# Designing a minibinder against an SCP2 domain-containing protein

Target, SCP2 domain-containing protein: MTEQPQPSTEMPPSDPQRVAEQTAEFFLQAAHDERLGDRLSLANTTVHIYFTDTVGVTLRLDSTPIQAEPRIVGNAEIELWGSADKFVSYARGERHLAMAIMHGEVEWTGPVRKFLRIMPILRSFDFTVWSHAPAA

Starting binder: NSSLEEAIQELRERMERLVERVFRALYRFLEANDEGGDDDDEEDRAEKALVRRVFRIIARYFDRAIRRARRRAQ

Structure prediction before any mutation:
Amino acid sequence: MTEQPQPSTEMPPSDPQRVAEQTAEFFLQAAHDERLGDRLSLANTTVHIYFTDTVGVTLRLDSTPIQAEPRIVGNAEIELWGSADKFVSYARGERHLAMAIMHGEVEWTGPVRKFLRIMPILRSFDFTVWSHAPAA
Amino acid sequence: NSSLEEAIQELRERMERLVERVFRALYRFLEANDEGGDDDDEEDRAEKALVRRVFRIIARYFDRAIRRARRRAQ
Repeated sequence: MTEQPQPSTEMPPSDPQRVAEQTAEFFLQAAHDERLGDRLSLANTTVHIYFTDTVGVTLRLDSTPIQAEPRIVGNAEIELWGSADKFVSYARGERHLAMAIMHGEVEWTGPVRKFLRIMPILRSFDFTVWSHAPAA
Repeated sequence: NSSLEEAIQELRERMERLVERVFRALYRFLEANDEGGDDDDEEDRAEKALVRRVFRIIARYFDRAIRRARRRAQ
């Protein structure tokens, strides 16, 4: 830890791969929280969050414990598309994901009933664990 | 600017409560109108269009409310 450029690993919030890693870590930490982990598995679906065409997160909310990976793996029933910067702002509570979806800032696909089921659960996306993450 | 930011924050909080009610109403509506329980593509497409139309209406309402608040602050 001798180089000053090491603090650059705090990464601009807009780096899609770093945001994918932070997002996956967040959901894995939530999986170990007794209350949140159980709620997340009730979604009983799989989600891809795309920050670019090839960079994003895979959430498997159809198992206990849930799983999360900082890459696009396999297929998912629900897909969300939005910029990494916006997802960071949602995680920090600066903007609301549901409103972003309604504005079309975050696009969504998948069976409508499964999509509506995960929306209340994704409100937990504004976890305090994000608010304790290193600030940009 | 801080008075404007406070007014916008209050609008956002009201819209969050509205959004929660809308999601519940849409879910109940789709449950009550689940004809046959099938997952055919035409019904799913119609349901998605309905949900997206409701979303656009709410988004436009929120945008208008923000613009109105900004005009009052000027």

All structures here are modeled, so read every effect on binding as a prediction rather than a measurement.

## 1. R12L+F55Y+A59S

R12L+F55Y+A59S yields a binder predicted to grip the target less firmly than the running best, which is the starting design. The binder's Phe55 originally rests against the target's Ile101, Met102 and Phe115, with Ala59 against His103 and Arg12 only grazing Glu94. (Throughout, residues numbered above 90 are the target's and the rest are the binder's.) The mutant has no reliable docked model, but a hydroxyl at 55 may suit that greasy patch poorly.

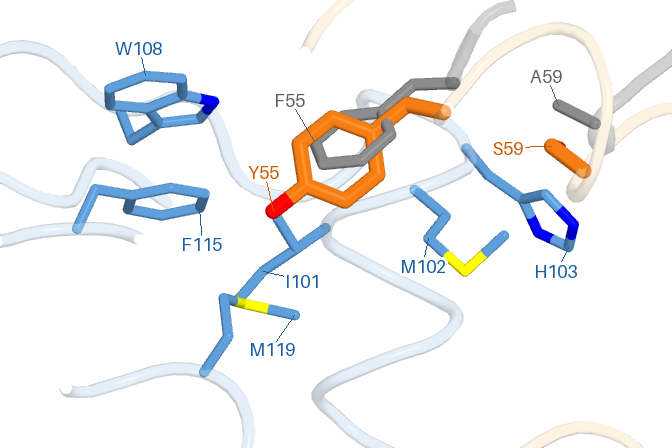
F55Y and A59S near Ile101, Met102, His103 and Phe115, with old side chains gray, new ones orange and target residues blue. Dashes in these pictures mark polar contacts in a single prediction; the text counts only contacts that most of the models share.

## 2. E16P+F23M+L30Y

The E16P+F23M+L30Y mutant is predicted to bind more weakly than the running best. Again, no placement is trustworthy. Proline cannot reproduce Glu16's hydrogen bond to His96 and may distort the first helix, though the substitutions at Phe23 (against Met102 and Met119) and Leu30 (against Val112 and Arg113) could also matter.

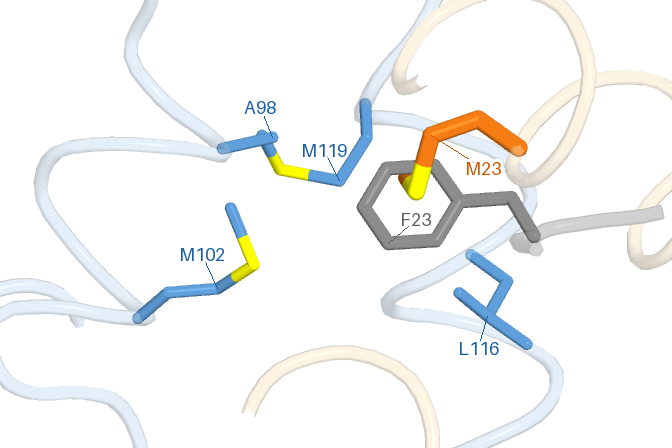
F23M near target Ala98, Met102, Leu116 and Met119.

## 3. V19D+F23G+L30E

The modeled interface for V19D+F23G+L30E is likely worse than that of the running best. Three hydrophobic side chains that covered Met102, Met119 and Val112 become two acids and a glycine. Stripping that nonpolar face plausibly explains why the mutant finds no convincing position.

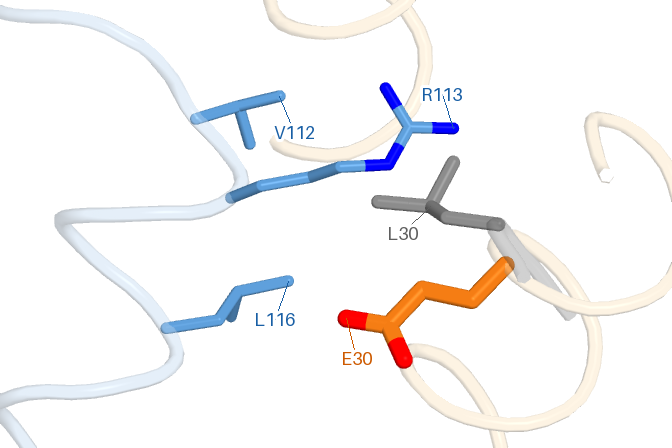
L30E laid onto the earlier design's pose, near target Val112, Arg113 and Leu116.

## 4. E20M+E47D

The predictions suggest that E20M+E47D binds more strongly than the running best. Met20 trades a salt bridge with Arg123 for packing against Pro120 and Arg123, while Val19 also reaches Met99. Asp47 keeps the salt bridge to Arg113 but leaves Val112. The added nonpolar contact probably helps, and both substitutions carry forward.

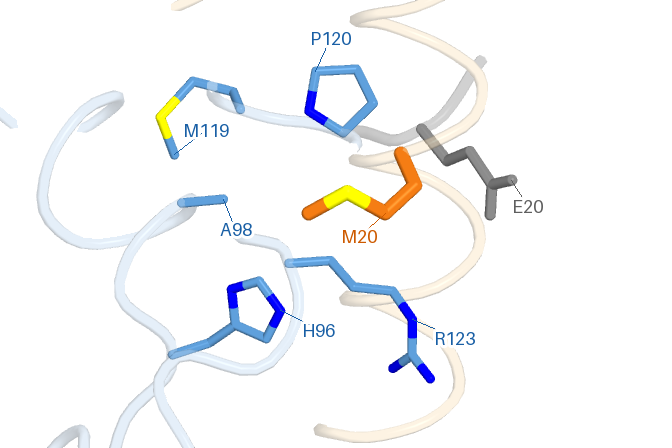
E20M near target Met119, Pro120 and Arg123.

## 5. V19L+F23V+K48R

With V19L+F23V+K48R in place, predicted binding rises. Leu19 adds Ala98 to its contacts with Met99 and Met102. The smaller Val23 gives up Ala98 and Met102, keeps Met119, and picks up Leu116 and Pro120, so these neighbors appear to share the surface better. Arg48 preserves lysine's packing and its hydrogen bond to the Gly110 backbone. This becomes the running best.

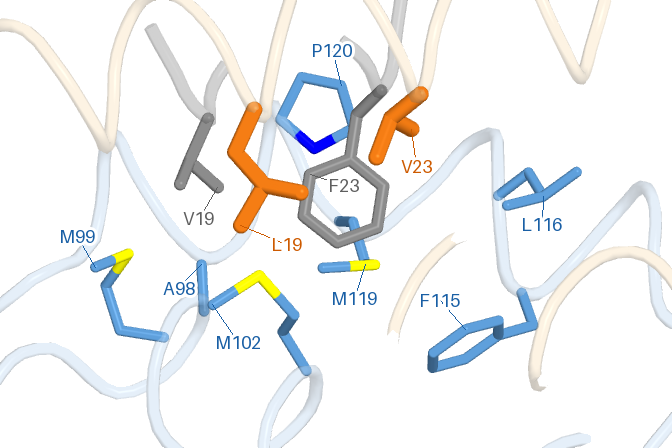
F23V and V19L near target Ala98, Met99, Met102, Leu116 and Met119.

## 6. L26V+D63S

Mutant L26V+D63S is predicted to be affinity-lowering. Val26 actually sits more closely against Leu116 than leucine did. However, Ser63 drops aspartate's hydrogen bond to His103, and Ala59 loses that histidine too, which may outweigh the gain.

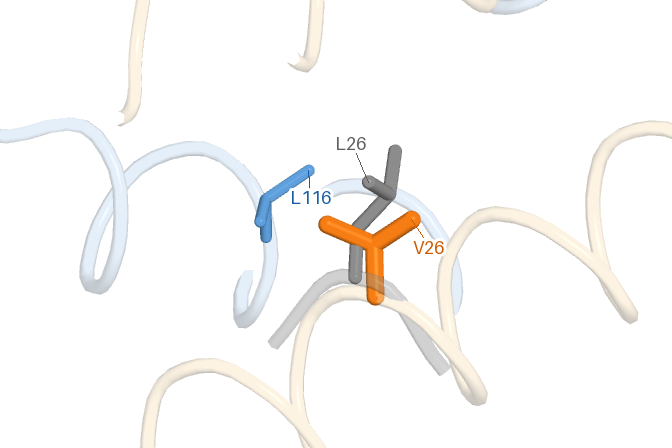
L26V beside target Leu116.

## 7. E16H+M20V+L30V

E16H+M20V+L30V gives a binder expected to hold the target far less firmly than the running best. His16 still touches Arg123, but lacks glutamate's salt bridge to it and its contacts with His96 and Met99. Val20 falls short of Met119, Pro120 and Arg123, while Val30 stays on Arg113. Lost reach is a likely cause, and valine also favors helices less than methionine or leucine does.

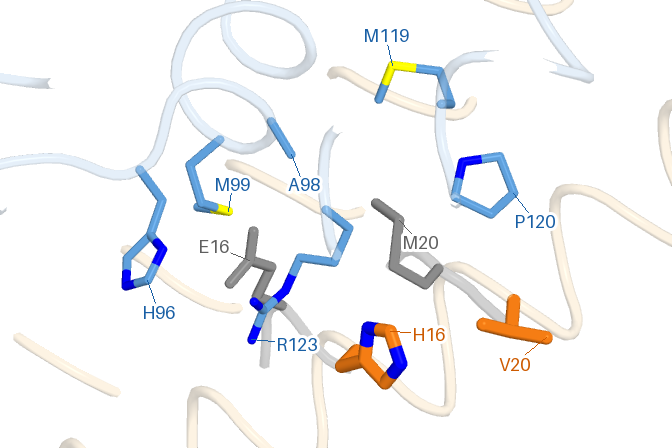
E16H and M20V near target His96, Met99, Pro120 and Arg123.

## 8. L30F+D38E+I58L

Against the running best, L30F+D38E+I58L is predicted to bind tighter. Leu30 touched only Arg113, whereas the phenylalanine ring spans Val112, Arg113 and Leu116. Leu58 stays on Met102, and loop position 38 remains off the target. Phe30 looks like the main contributor, although it is not tested alone. All three are kept.

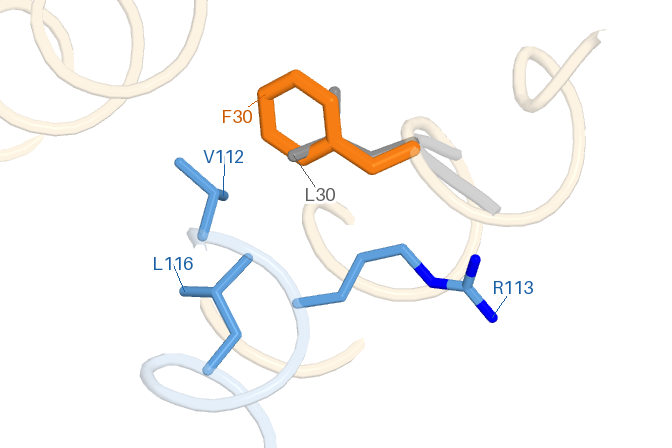
L30F near target Val112, Arg113 and Leu116.

## 9. L26V+R48L+F62V

For L26V+R48L+F62V, the computed interface is likely much worse than the running best's. Val26 and Leu48 retain their predecessors' partners, Leu116 and the Trp108/Val112 pair respectively. Val62, however, no longer reaches Met99 or Met102, and uncovering those methionines may be the larger cost.

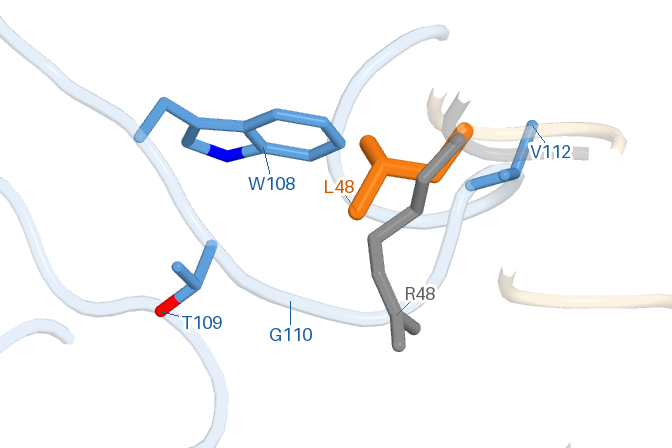
R48L near target Trp108 and Val112.

## 10. R12S+E16Y+F62H

R12S+E16Y+F62H appears in the models to bind more strongly than the running best. Tyr16 gives up the Arg123 salt bridge but still covers His96, Met99 and Arg123. His62 leaves Met102, stays on Met99, and takes over the hydrogen bond to His103 from Asp63. Position 12 remains marginal, while Glu13 gains a hydrogen bond to His96. Polar rings seem to suit this partly polar edge, and the mutant becomes the running best.

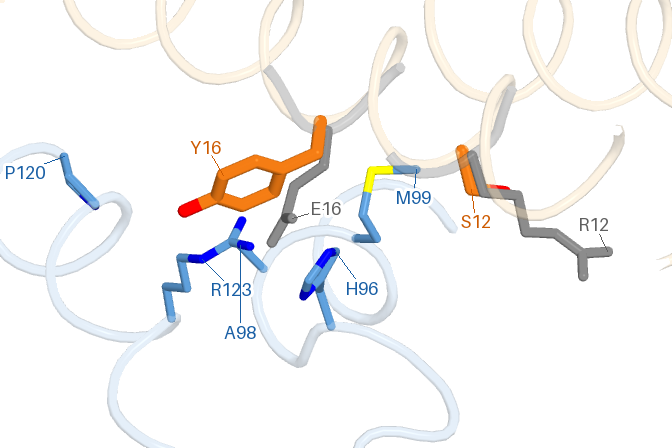
E16Y and R12S near target His96, Met99 and Arg123.

## 11. M15H+G37K+D44N

With M15H+G37K+D44N, predicted binding stays about level, so the running best stands. His15 largely gives up methionine's packing on Met99 and Met102, Lys37 stays off the target, and Asn44 only brushes Pro111 and Val112. Small gains, such as Tyr16 reaching Ala98, may compensate.

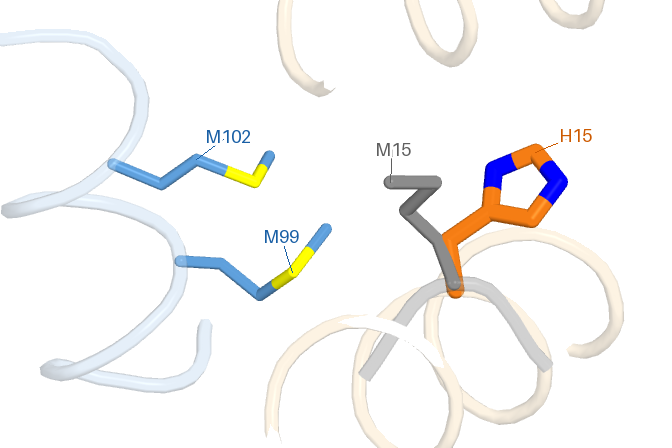
M15H near target Met99 and Met102.

## 12. R48S+R52N+H62I

R48S+R52N+H62I is predicted to lower affinity sharply. Ser48 keeps Trp108 but loses Val112. Asn52 still touches and hydrogen-bonds to Trp108, where arginine bonded to the backbone. Ile62 keeps Met99 but loses His103, whose hydrogen bond returns to Asp63. Reduced coverage at both 48 and 62 is a reasonable explanation.

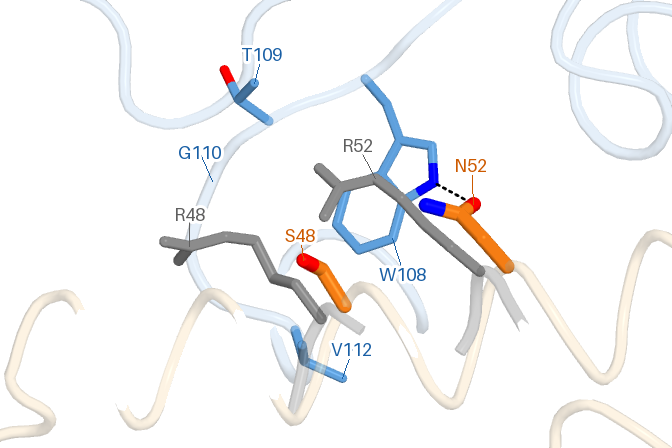
R48S and R52N near target Trp108 and Val112.

## 13. G37K+Q74A

G37K+Q74A yields a binder predicted to grip about as firmly as the running best, and is not adopted. Neither position has a lasting target contact before or after, which fits the neutral result.

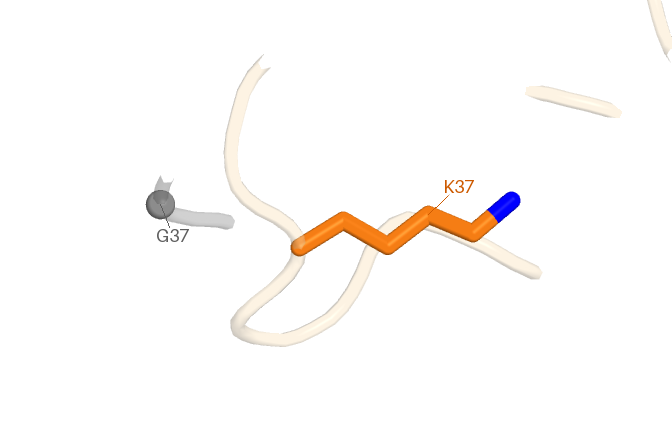
G37K with the old binder laid onto the new pose, and no target residue close enough to draw.

## 14. Y27I+D47S+H62L

Next to the running best, Y27I+D47S+H62L comes out weaker in predicted binding. Ile27 keeps Leu116 but loses tyrosine's contacts with Arg113 and Arg117, while Ser47 stays on Val112. Leu62 touches His103 but neither hydrogen-bonds to it nor reaches Met99. This is the third aliphatic residue at 62 in a losing mutant, hinting that a ring fits better.

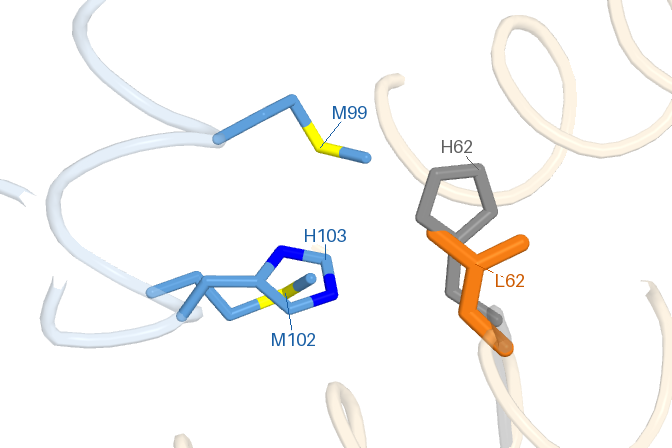
H62L near target Met99, Met102 and His103.

## 15. L19H+F30H

The predicted interface for L19H+F30H is likely far worse than that of the running best. His19 loses Ala98, His30 loses Arg113, and Met15 comes away from Met99 and Met102. The histidines now face Met99 and Met102, and Val112 and Leu116, where burying polar nitrogens is probably costly. The binder's Arg24 also ends up near the like-charged Arg123.

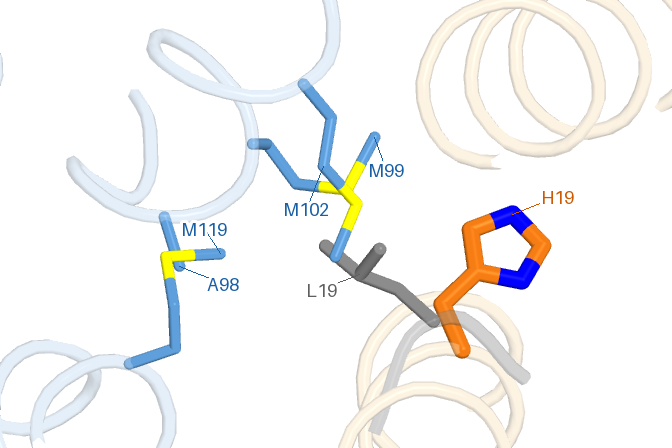
L19H near target Ala98, Met99 and Met102.

## 16. D34N+D44N

D34N+D44N seems, computationally, to bind about as strongly as the running best, which stays. Neither aspartate had a steady partner. Asn34 now skims Arg113, while Asn44 and Arg48 hydrogen-bond to the backbones of Val112 and Gly110 respectively. Such peripheral bonds may add little because water competes for them.

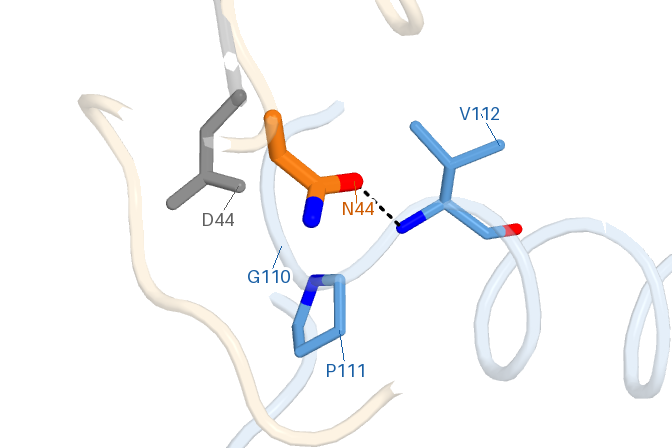
D44N near target Gly110, Pro111 and Val112.

## 17. M15F+Y27E+R52D

With M15F+Y27E+R52D in place, predicted binding holds roughly steady, and the running best is unchanged. Phe15 keeps only Met99, Glu27 keeps only Leu116, and Asp52 nearly lets go of Trp108. Arg48 takes over the hydrogen bond to the Trp108 backbone, which may help, but the contacts do not fully explain this tolerance.

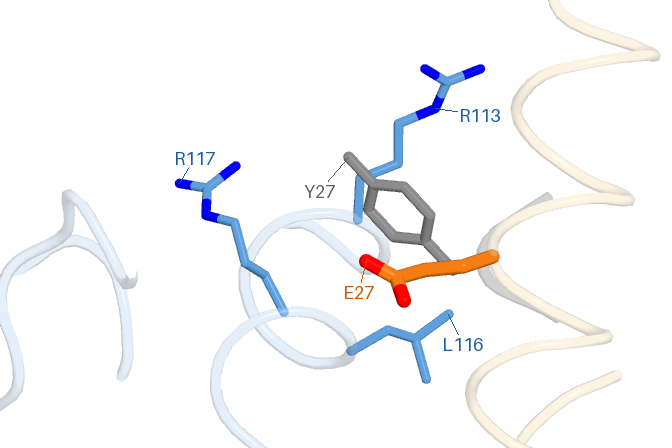
Y27E near target Arg113, Leu116 and Arg117.

## What this target wants

The best design overall is mutant 10, which also carries the substitutions from mutants 4, 5 and 8. It is predicted to bind far better than the start, with a confidently modeled interface.

Final binder: NSSLEEAIQELSERMYRLLMRVVRALYRFFEANDEGGEDDDEEDRADRALVRRVFRILARYHDRAIRRARRRAQ

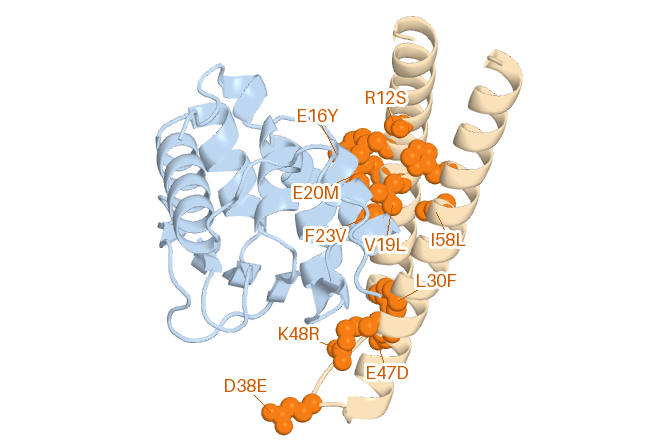
The final complex, with the target pale blue, the binder pale orange and side chains that differ from the start as orange spheres.

The predictions favor a continuous hydrophobic face across both binder helices. Leu19, Phe55 and Leu58 surround the target's Met102, with Leu19 also on Met99. Met20 reaches Pro120, the compact Val23 fits against Leu116 and Met119, and Phe30 spans Val112, Arg113 and Leu116.

At the edges, they favor side chains that combine reach with polarity: Tyr16 across His96, Met99 and Arg123, His62 between Met99 and His103, and Arg48 along Trp108 and Val112. Positions 15, 27 and 52 appear more forgiving, as do 34, 37, 44 and 74.

The models argue against polar or charged residues at 19 and 30, proline in the first helix, short side chains at 20 and 48, and aliphatic ones at 62. Because every mutant combines substitutions, each of these single-position preferences is an inference.